Engineer: What surface of the target does the binder cover?

Analyst: A patch of helices and loops on a PIN domain nuclease from Candidatus Roizmanbacteria, mixing hydrophobic side chains, exposed backbone and acidic residues. Every structure and outcome here is computed, with no assay behind it.

Engineer: The target sequence is MINILLDTSAFIWTISNPDRLSKKAKEVYLDEDNACFLSVVSTWEMIVKFNFGKLPLPEQPEKIITSQVAQHSIQIISLEMNDILQLSKLHNIKSHKDPFDRMLACQSLARKMPILTPDPWIKAYEVKTIW

The starting minibinder is MSRSALIRRFEETLKDLEDLAREYRREAERRGGNEFIIRTNFNALLVKMYRLRIRLDKRIDEFSPEDVERMREIIRRAFRLIREIEEELRQ

Predicted complex (target, then binder):
């Protein structure tokens, strides 16, 4: 049994196109003995990117998020002070500046939750990833 | 979940997929569907079917060969239907 943190892209693929998930990621996500979580950091990222035209969705992201977390039994986790303070310990990677990915990495470390992601930049923060 | 409850969940999920496919096809003829919403609704049922398959695989020795084949046939019919809908969406 694993508590799994979805990155933003993994969440979107899970709800709309699960064949984009690797075989391993899909097996882990579909096993109901595992618990899947979506961070409010990812909900924030989706709304910001949608508002700037960087994430094309056919509906408002708040409608998609609320309906799909319920249908997929995904739990929302909030952002806590202890998650944020982890940022002071997070390695700096010169070419990686994405604040959403950095905060997700912090939550993963603070809560000891692997991230379901193929992103090599998230791996570079020495978090546990599944893909 | 009891053995009979698992079999019922397979049957109910297939029925829900079939009902959704009929609804999609009716609405596509009248007004054109929202592809993202249609895909996500079908995908939610697909995920449910995958999860049921994993439950079956973990408990396979608890069922007769006949019941296992019944649930596997339901899985095959569900995936065939989903492939048909995905093909229709690409058109």
């Amino acid at each position: 049994m694993i508590n799994i943190l979805l990155d933003t892209s993994a969440f979107i693929w899970t709800i709309s196109n699960p064949d984009r998930l690797s075989k391993k990621a899909k097996e882990v996500y579909l096993d109901e003995d595992n618990a899947c979580f979506l961070s409010v950091v990812s909900t924030w990222e989706m709304i910001v990117k949608f508002n700037f035209g960087k994430l094309p969705l056919p509906e408002q992201p708040e409608k998609i998020i609320t309906s799909q977390v319920a249908q997929h039994s995904i739990q929302i986790i909030s952002l806590e002070m202890n998650d944020i303070l982890q940022l002071s310990k997070l390695h700096n990677i010169k070419s990686h500046k994405d604040p959403f990915d950095r905060m997700l990495a912090c939550q993963s470390l603070a809560r000891k939750m692997p991230i379901l992601t193929p992103d090599p930049w998230i791996k570079a923060y020495e978090v546990k990833t599944i893909w | 979940m009891s053995r009979s409850a698992l079999i019922r969940r397979f049957e109910e999920t297939l029925k829900d997929l079939e009902d959704l496919a009929r609804e999609y096809r009716r609405e596509a003829e009248r007004r054109g569907g929202n592809e993202f919403i249609i895909r996500t609704n079908f995908n939610a049922l697909l995920v449910k079917m995958y999860r049921l398959r994993i439950r079956l695989d973990k408990r396979i020795d608890e069922f007769s060969p006949e019941d296992v084949e019944r649930m596997r046939e339901i899985i095959r019919r569900a995936f065939r239907l989903i492939r048909e809908i995905e093909e229709e969406l690409r058109q």

How do they meet?

Analyst: Through the binder's second helix. Its Phe36 and Thr40 lie by target Ser16, its Asn43 and Arg51 hydrogen-bond to target backbone, and its Arg55 and Lys58 face the acidic loop from Asp31 to Asp33. This design is the baseline until another outranks it.

Engineer: The first round changes binder Asn41 to Tyr and Arg51 to Glu. What happens?

Analyst: It ranks far lower, and no reliable binding arrangement emerges. Arg51 had hydrogen-bonded to the backbone of target Tyr29 and His72. Glutamate cannot donate those bonds and may repel target Glu32, though the bulky tyrosine could also contribute.

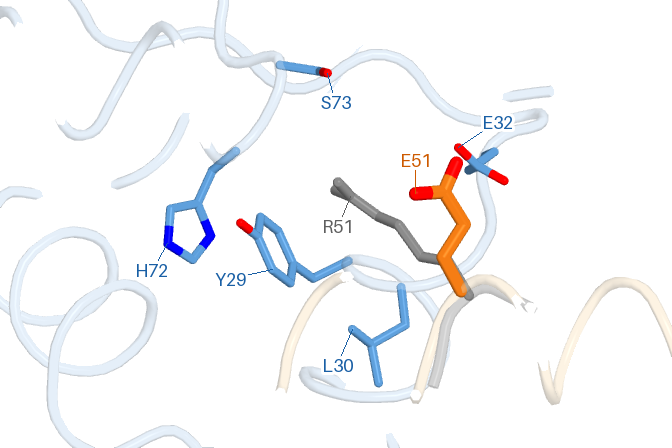
Arg51 to Glu, overlaid on the earlier pose near Tyr29, Glu32 and His72, with the old side chain gray, the new orange and target residues blue. These views use one predicted model apiece and draw its polar contacts as dashes; only those that persist from model to model count as bonds in the text.

Engineer: What about Thr40 to Leu?

Analyst: That ranks far higher and becomes the baseline. Threonine touched only target Ser16, while leucine also reaches Ile15, Ile64 and Gln68. The longer, nonpolar side chain probably fills a partly hydrophobic hollow that threonine left open.

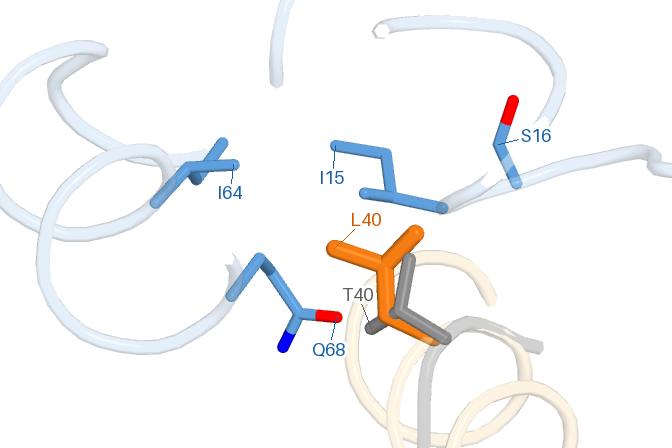
Thr40 to Leu among target Ile15, Ser16, Ile64 and Gln68.

Engineer: And Ala44 to His?

Analyst: The design ranks lower. Alanine sat against target Gln71 and His72. Histidine adds a hydrogen bond to the Gln71 backbone but loses His72, suggesting that a small residue fits this spot more snugly.

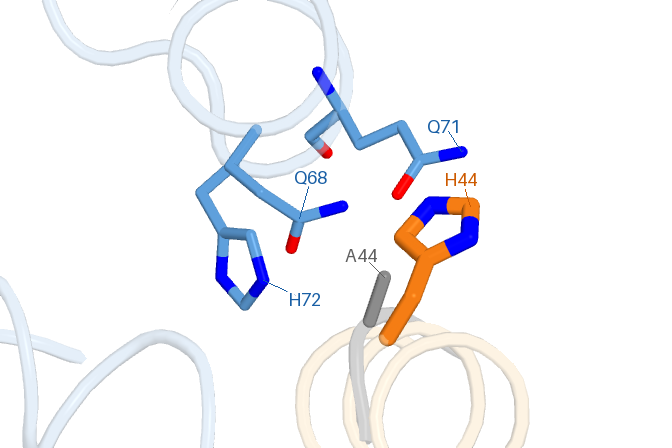
Ala44 to His beside target Gln68, Gln71 and His72.

Engineer: How does Asn43 to Ser fare?

Analyst: Lower than the baseline. Asparagine hydrogen-bonded to the backbone of target Thr14 and Ile15, whereas serine bonds to that of Ser16, still touching Pro18. Binder Val47 and Tyr50 gain contacts, but these apparently cannot replace the longer amide's hold.

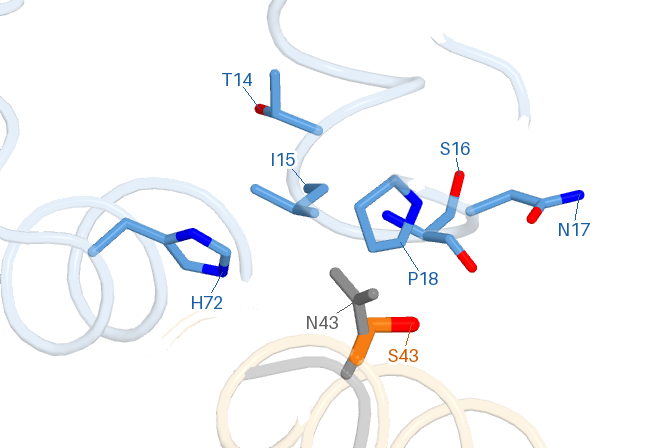
Asn43 to Ser near target Thr14, Ile15, Ser16 and Pro18.

Engineer: Next come Leu40 to Ile and Arg51 to His.

Analyst: Together they rank far lower, with no dependable placement on the target. Isoleucine branches nearer the backbone and may fit leucine's hollow poorly, while histidine may be too short for arginine's backbone bonds. Either could be responsible.

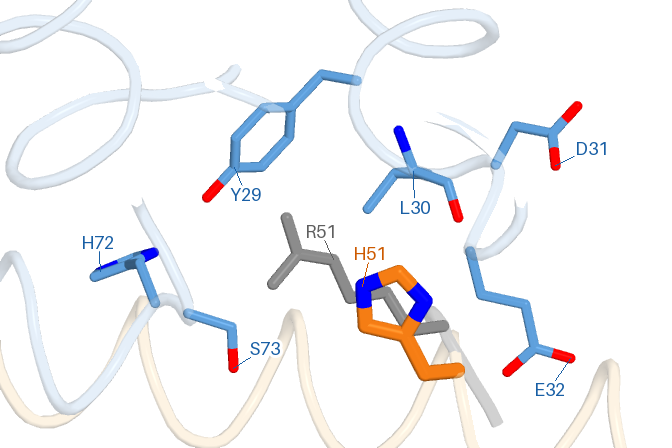
Arg51 to His near target Tyr29, Leu30, Glu32 and His72.

Engineer: Asn41 to Ser with Lys58 to Tyr?

Analyst: This pair ranks lower. Serine hydrogen-bonds to target Gln68 and Gln71, which asparagine only grazed. Tyrosine, however, gives up lysine's salt bridges to target Asp31 and Asp33, and binder Val47 loses Leu30 and His72. The losses may outweigh the new bonds.

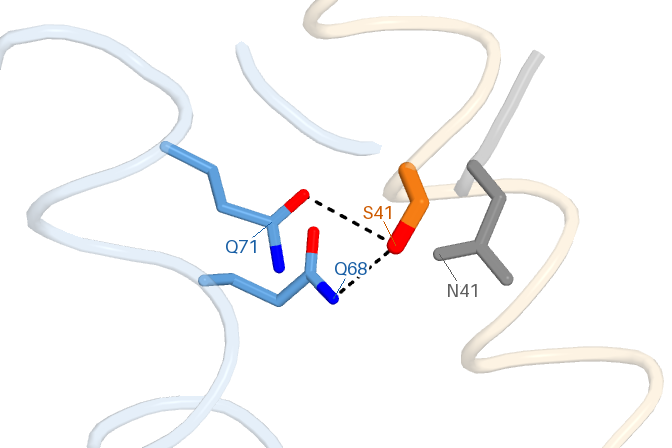
Asn41 to Ser beside target Gln68 and Gln71.

Engineer: Does Glu29 to Arg alter anything?

Analyst: The ranking is about the same, so the baseline stays. This position is on the binder's first helix, and neither side chain keeps contact with the target, which probably explains why reversing the charge matters little.

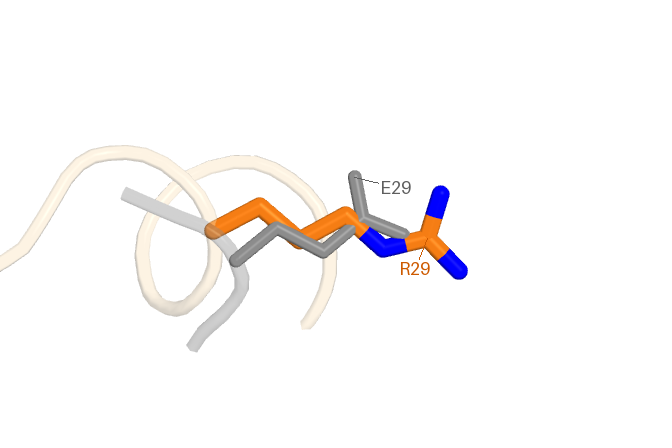
Glu29 to Arg, with no target residue near enough to draw.

Engineer: And Asn34 to Thr?

Analyst: Essentially level again. Asparagine, in the binder loop before the second helix, only brushed target Pro58, and threonine has no lasting contact. There seems little to lose.

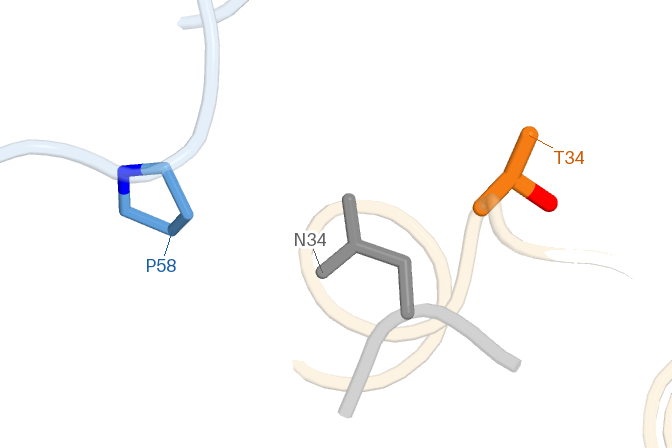
Asn34 to Thr near target Pro58.

Engineer: Suppose Asn34 goes to Leu and Ile54 to Arg.

Analyst: That round ranks lower. Leucine finds no partner, and arginine rests against target Leu30 as isoleucine did, without forming a salt bridge. Binder Ile37 loses target Glu59, and Val47 loses Leu30. A charge may suit that hydrophobic spot poorly, but the substitutions aren't separated.

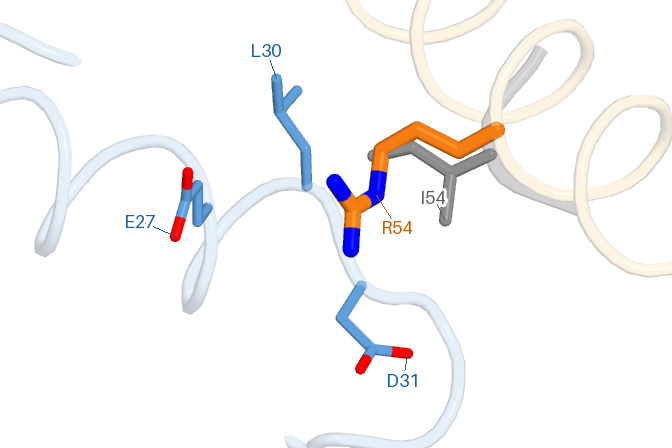
Ile54 to Arg near target Glu27, Leu30 and Asp31.

Engineer: What of Leu40 to Ala plus Arg55 to His?

Analyst: They fall below the baseline. Alanine keeps target Ile15 and Gln68 and gains a backbone hydrogen bond to His72, but lets go of Ser16 and Ile64. Histidine trades the salt bridge with target Glu32 for a hydrogen bond. An underfilled hollow and lost charge pairing are both plausible costs.

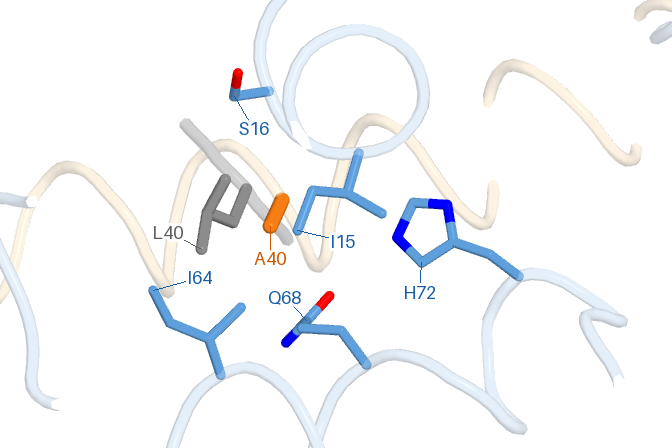
Leu40 to Ala among target Ile15, Ser16, Ile64, Gln68 and His72.

Engineer: Lys58 to Tyr on its own?

Analyst: It ranks lower. The salt bridges with target Asp31 and Asp33 give way to a glancing contact with Asp31. With the substitution isolated, the likely lesson is that this acidic loop favors a positive partner.

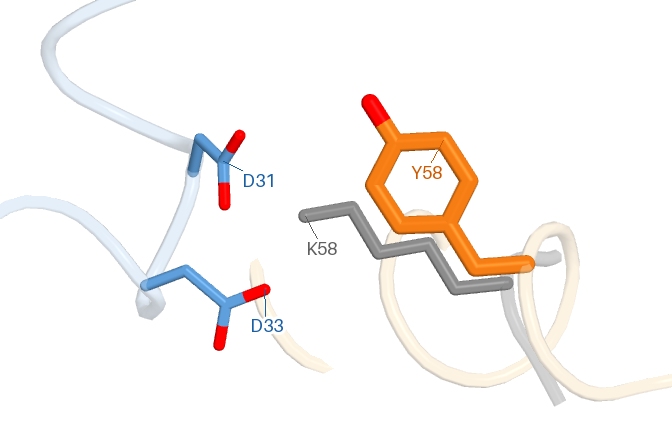
Lys58 to Tyr beside target Asp31 and Asp33.

Engineer: How about Leu40 to Met and Asn43 to Trp?

Analyst: The result ranks far lower. Methionine keeps leucine's partners except target Ser16. Tryptophan bonds to the Thr14 backbone and leans on Ile15 and Pro18, but loses the bond to Ile15. Its large ring might crowd the site, though these modest contact changes don't explain so large a drop.

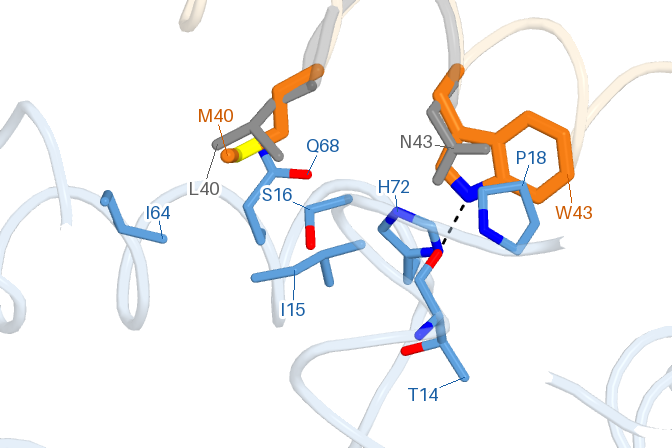
Leu40 to Met and Asn43 to Trp near target Thr14, Ile15, Ser16, Pro18 and Ile64.

Engineer: And Asn34 to Val with Lys58 to Tyr?

Analyst: Lower as well. Neither new side chain holds on to the target, although binder Ile37 picks up Lys63 and Ile64 while Val47 loses Leu30. The missing salt bridges probably suffice, given how Tyr58 fares alone.

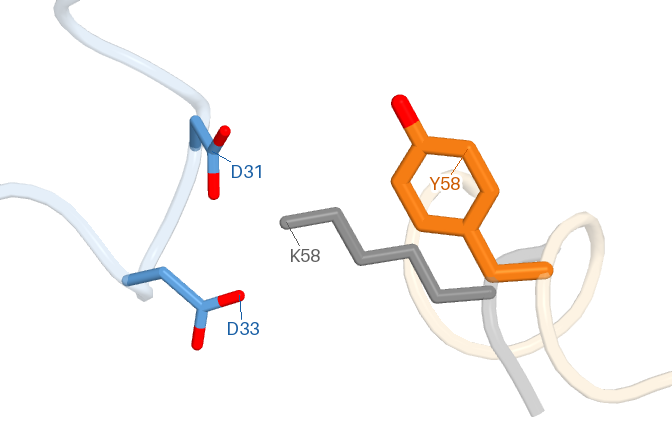
Lys58 to Tyr near target Asp31 and Asp33.

Engineer: What do Asn41 to Asp and Tyr50 to Phe do?

Analyst: They leave the ranking roughly unchanged. Aspartate hydrogen-bonds to target Gln68 and Gln71, and phenylalanine keeps tyrosine's contact with Leu30. The hydroxyl looks dispensable here, and the new bonds may merely replace bonds to water.

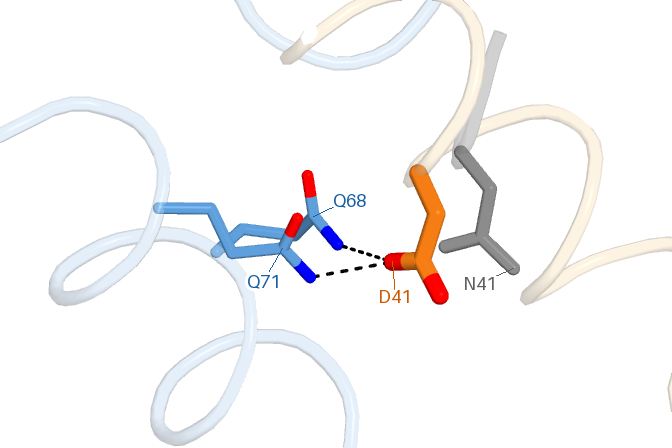
Asn41 to Asp beside target Gln68 and Gln71.

Engineer: Tyr50 to Trp, together with Arg55 to Asn?

Analyst: About even with the baseline, so neither is kept. Tryptophan extends from target Leu30 to Pro18 and Asp19, while asparagine replaces the Glu32 salt bridge with a hydrogen bond. A gain may offset a loss, or both may matter little.

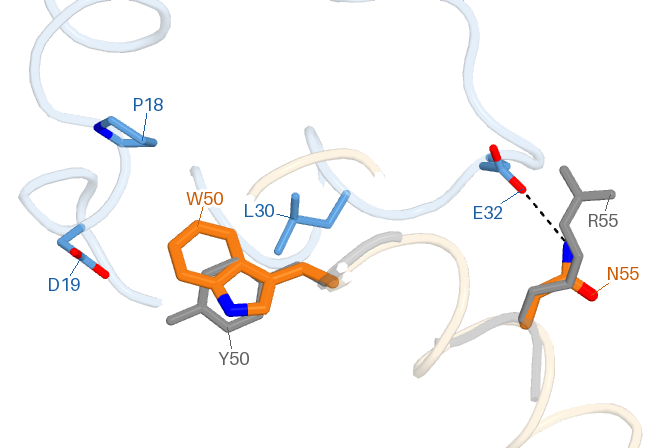
Tyr50 to Trp and Arg55 to Asn near target Pro18, Asp19, Leu30 and Glu32.

Engineer: And Ile37 to Met with Leu46 to Lys?

Analyst: This ranks higher, and both substitutions enter the baseline. Methionine keeps target Glu59 and also reaches Lys63. Lysine forms a salt bridge with target Asp19, where leucine had no stable contact. Binder Asn34 gains a hydrogen bond to Glu59, and Asn43 shifts a backbone bond from Thr14 to Ser16. Added reach and charge pairing may both help, but neither is isolated.

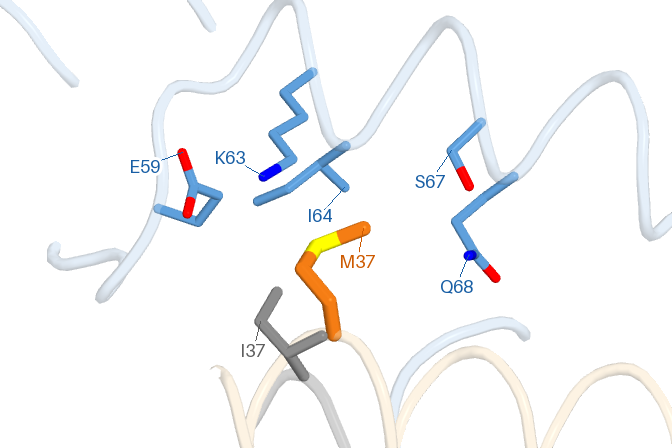
Ile37 to Met near target Glu59, Lys63 and Ile64.

Engineer: Which design is best overall?

Analyst: That one, carrying Thr40 to Leu, Ile37 to Met and Leu46 to Lys. It ranks far higher than the start, and its interface is predicted with confidence.

Its sequence is MSRSALIRRFEETLKDLEDLAREYRREAERRGGNEFMIRLNFNALKVKMYRLRIRLDKRIDEFSPEDVERMREIIRRAFRLIREIEEELRQ

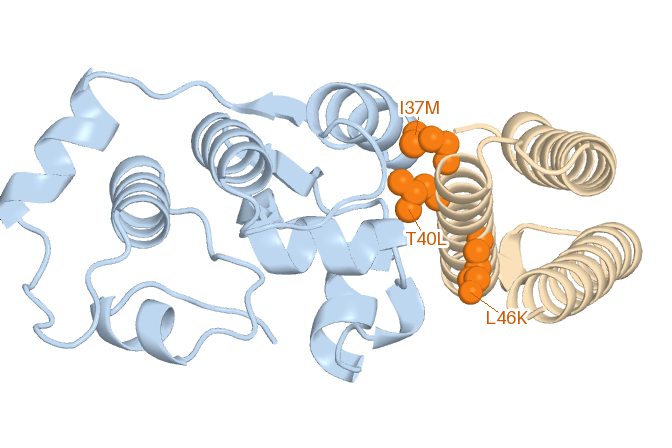
The final complex, with the target pale blue, the binder pale orange and side chains that differ from the start as orange spheres.

Engineer: So what does this target want from a binder?

Analyst: The predictions favor a helix with leucine at 40, in the hollow by target Ile15 and Ile64, a small residue at 44, and Asn43 bonding to target backbone. The best design also keeps Phe36 against target Ile64, and Val47, an aromatic at 50 and Ile54 around target Leu30.

They also favor positive charge facing the acidic residues, most clearly Lys58 by target Asp31 and Asp33. Lys46 by Asp19 and Met37 by Lys63 are supported only as a pair. Arg51 looks worth keeping for its backbone bonds, though it is only ever replaced alongside another residue, and Arg55 appears more negotiable.

What they discourage is tyrosine at 58, histidine at 44, serine at 43 and, on paired evidence, tryptophan at 43, arginine at 54, or giving up Leu40 or Arg51. Extra hydrogen bonds from position 41 show no predicted benefit.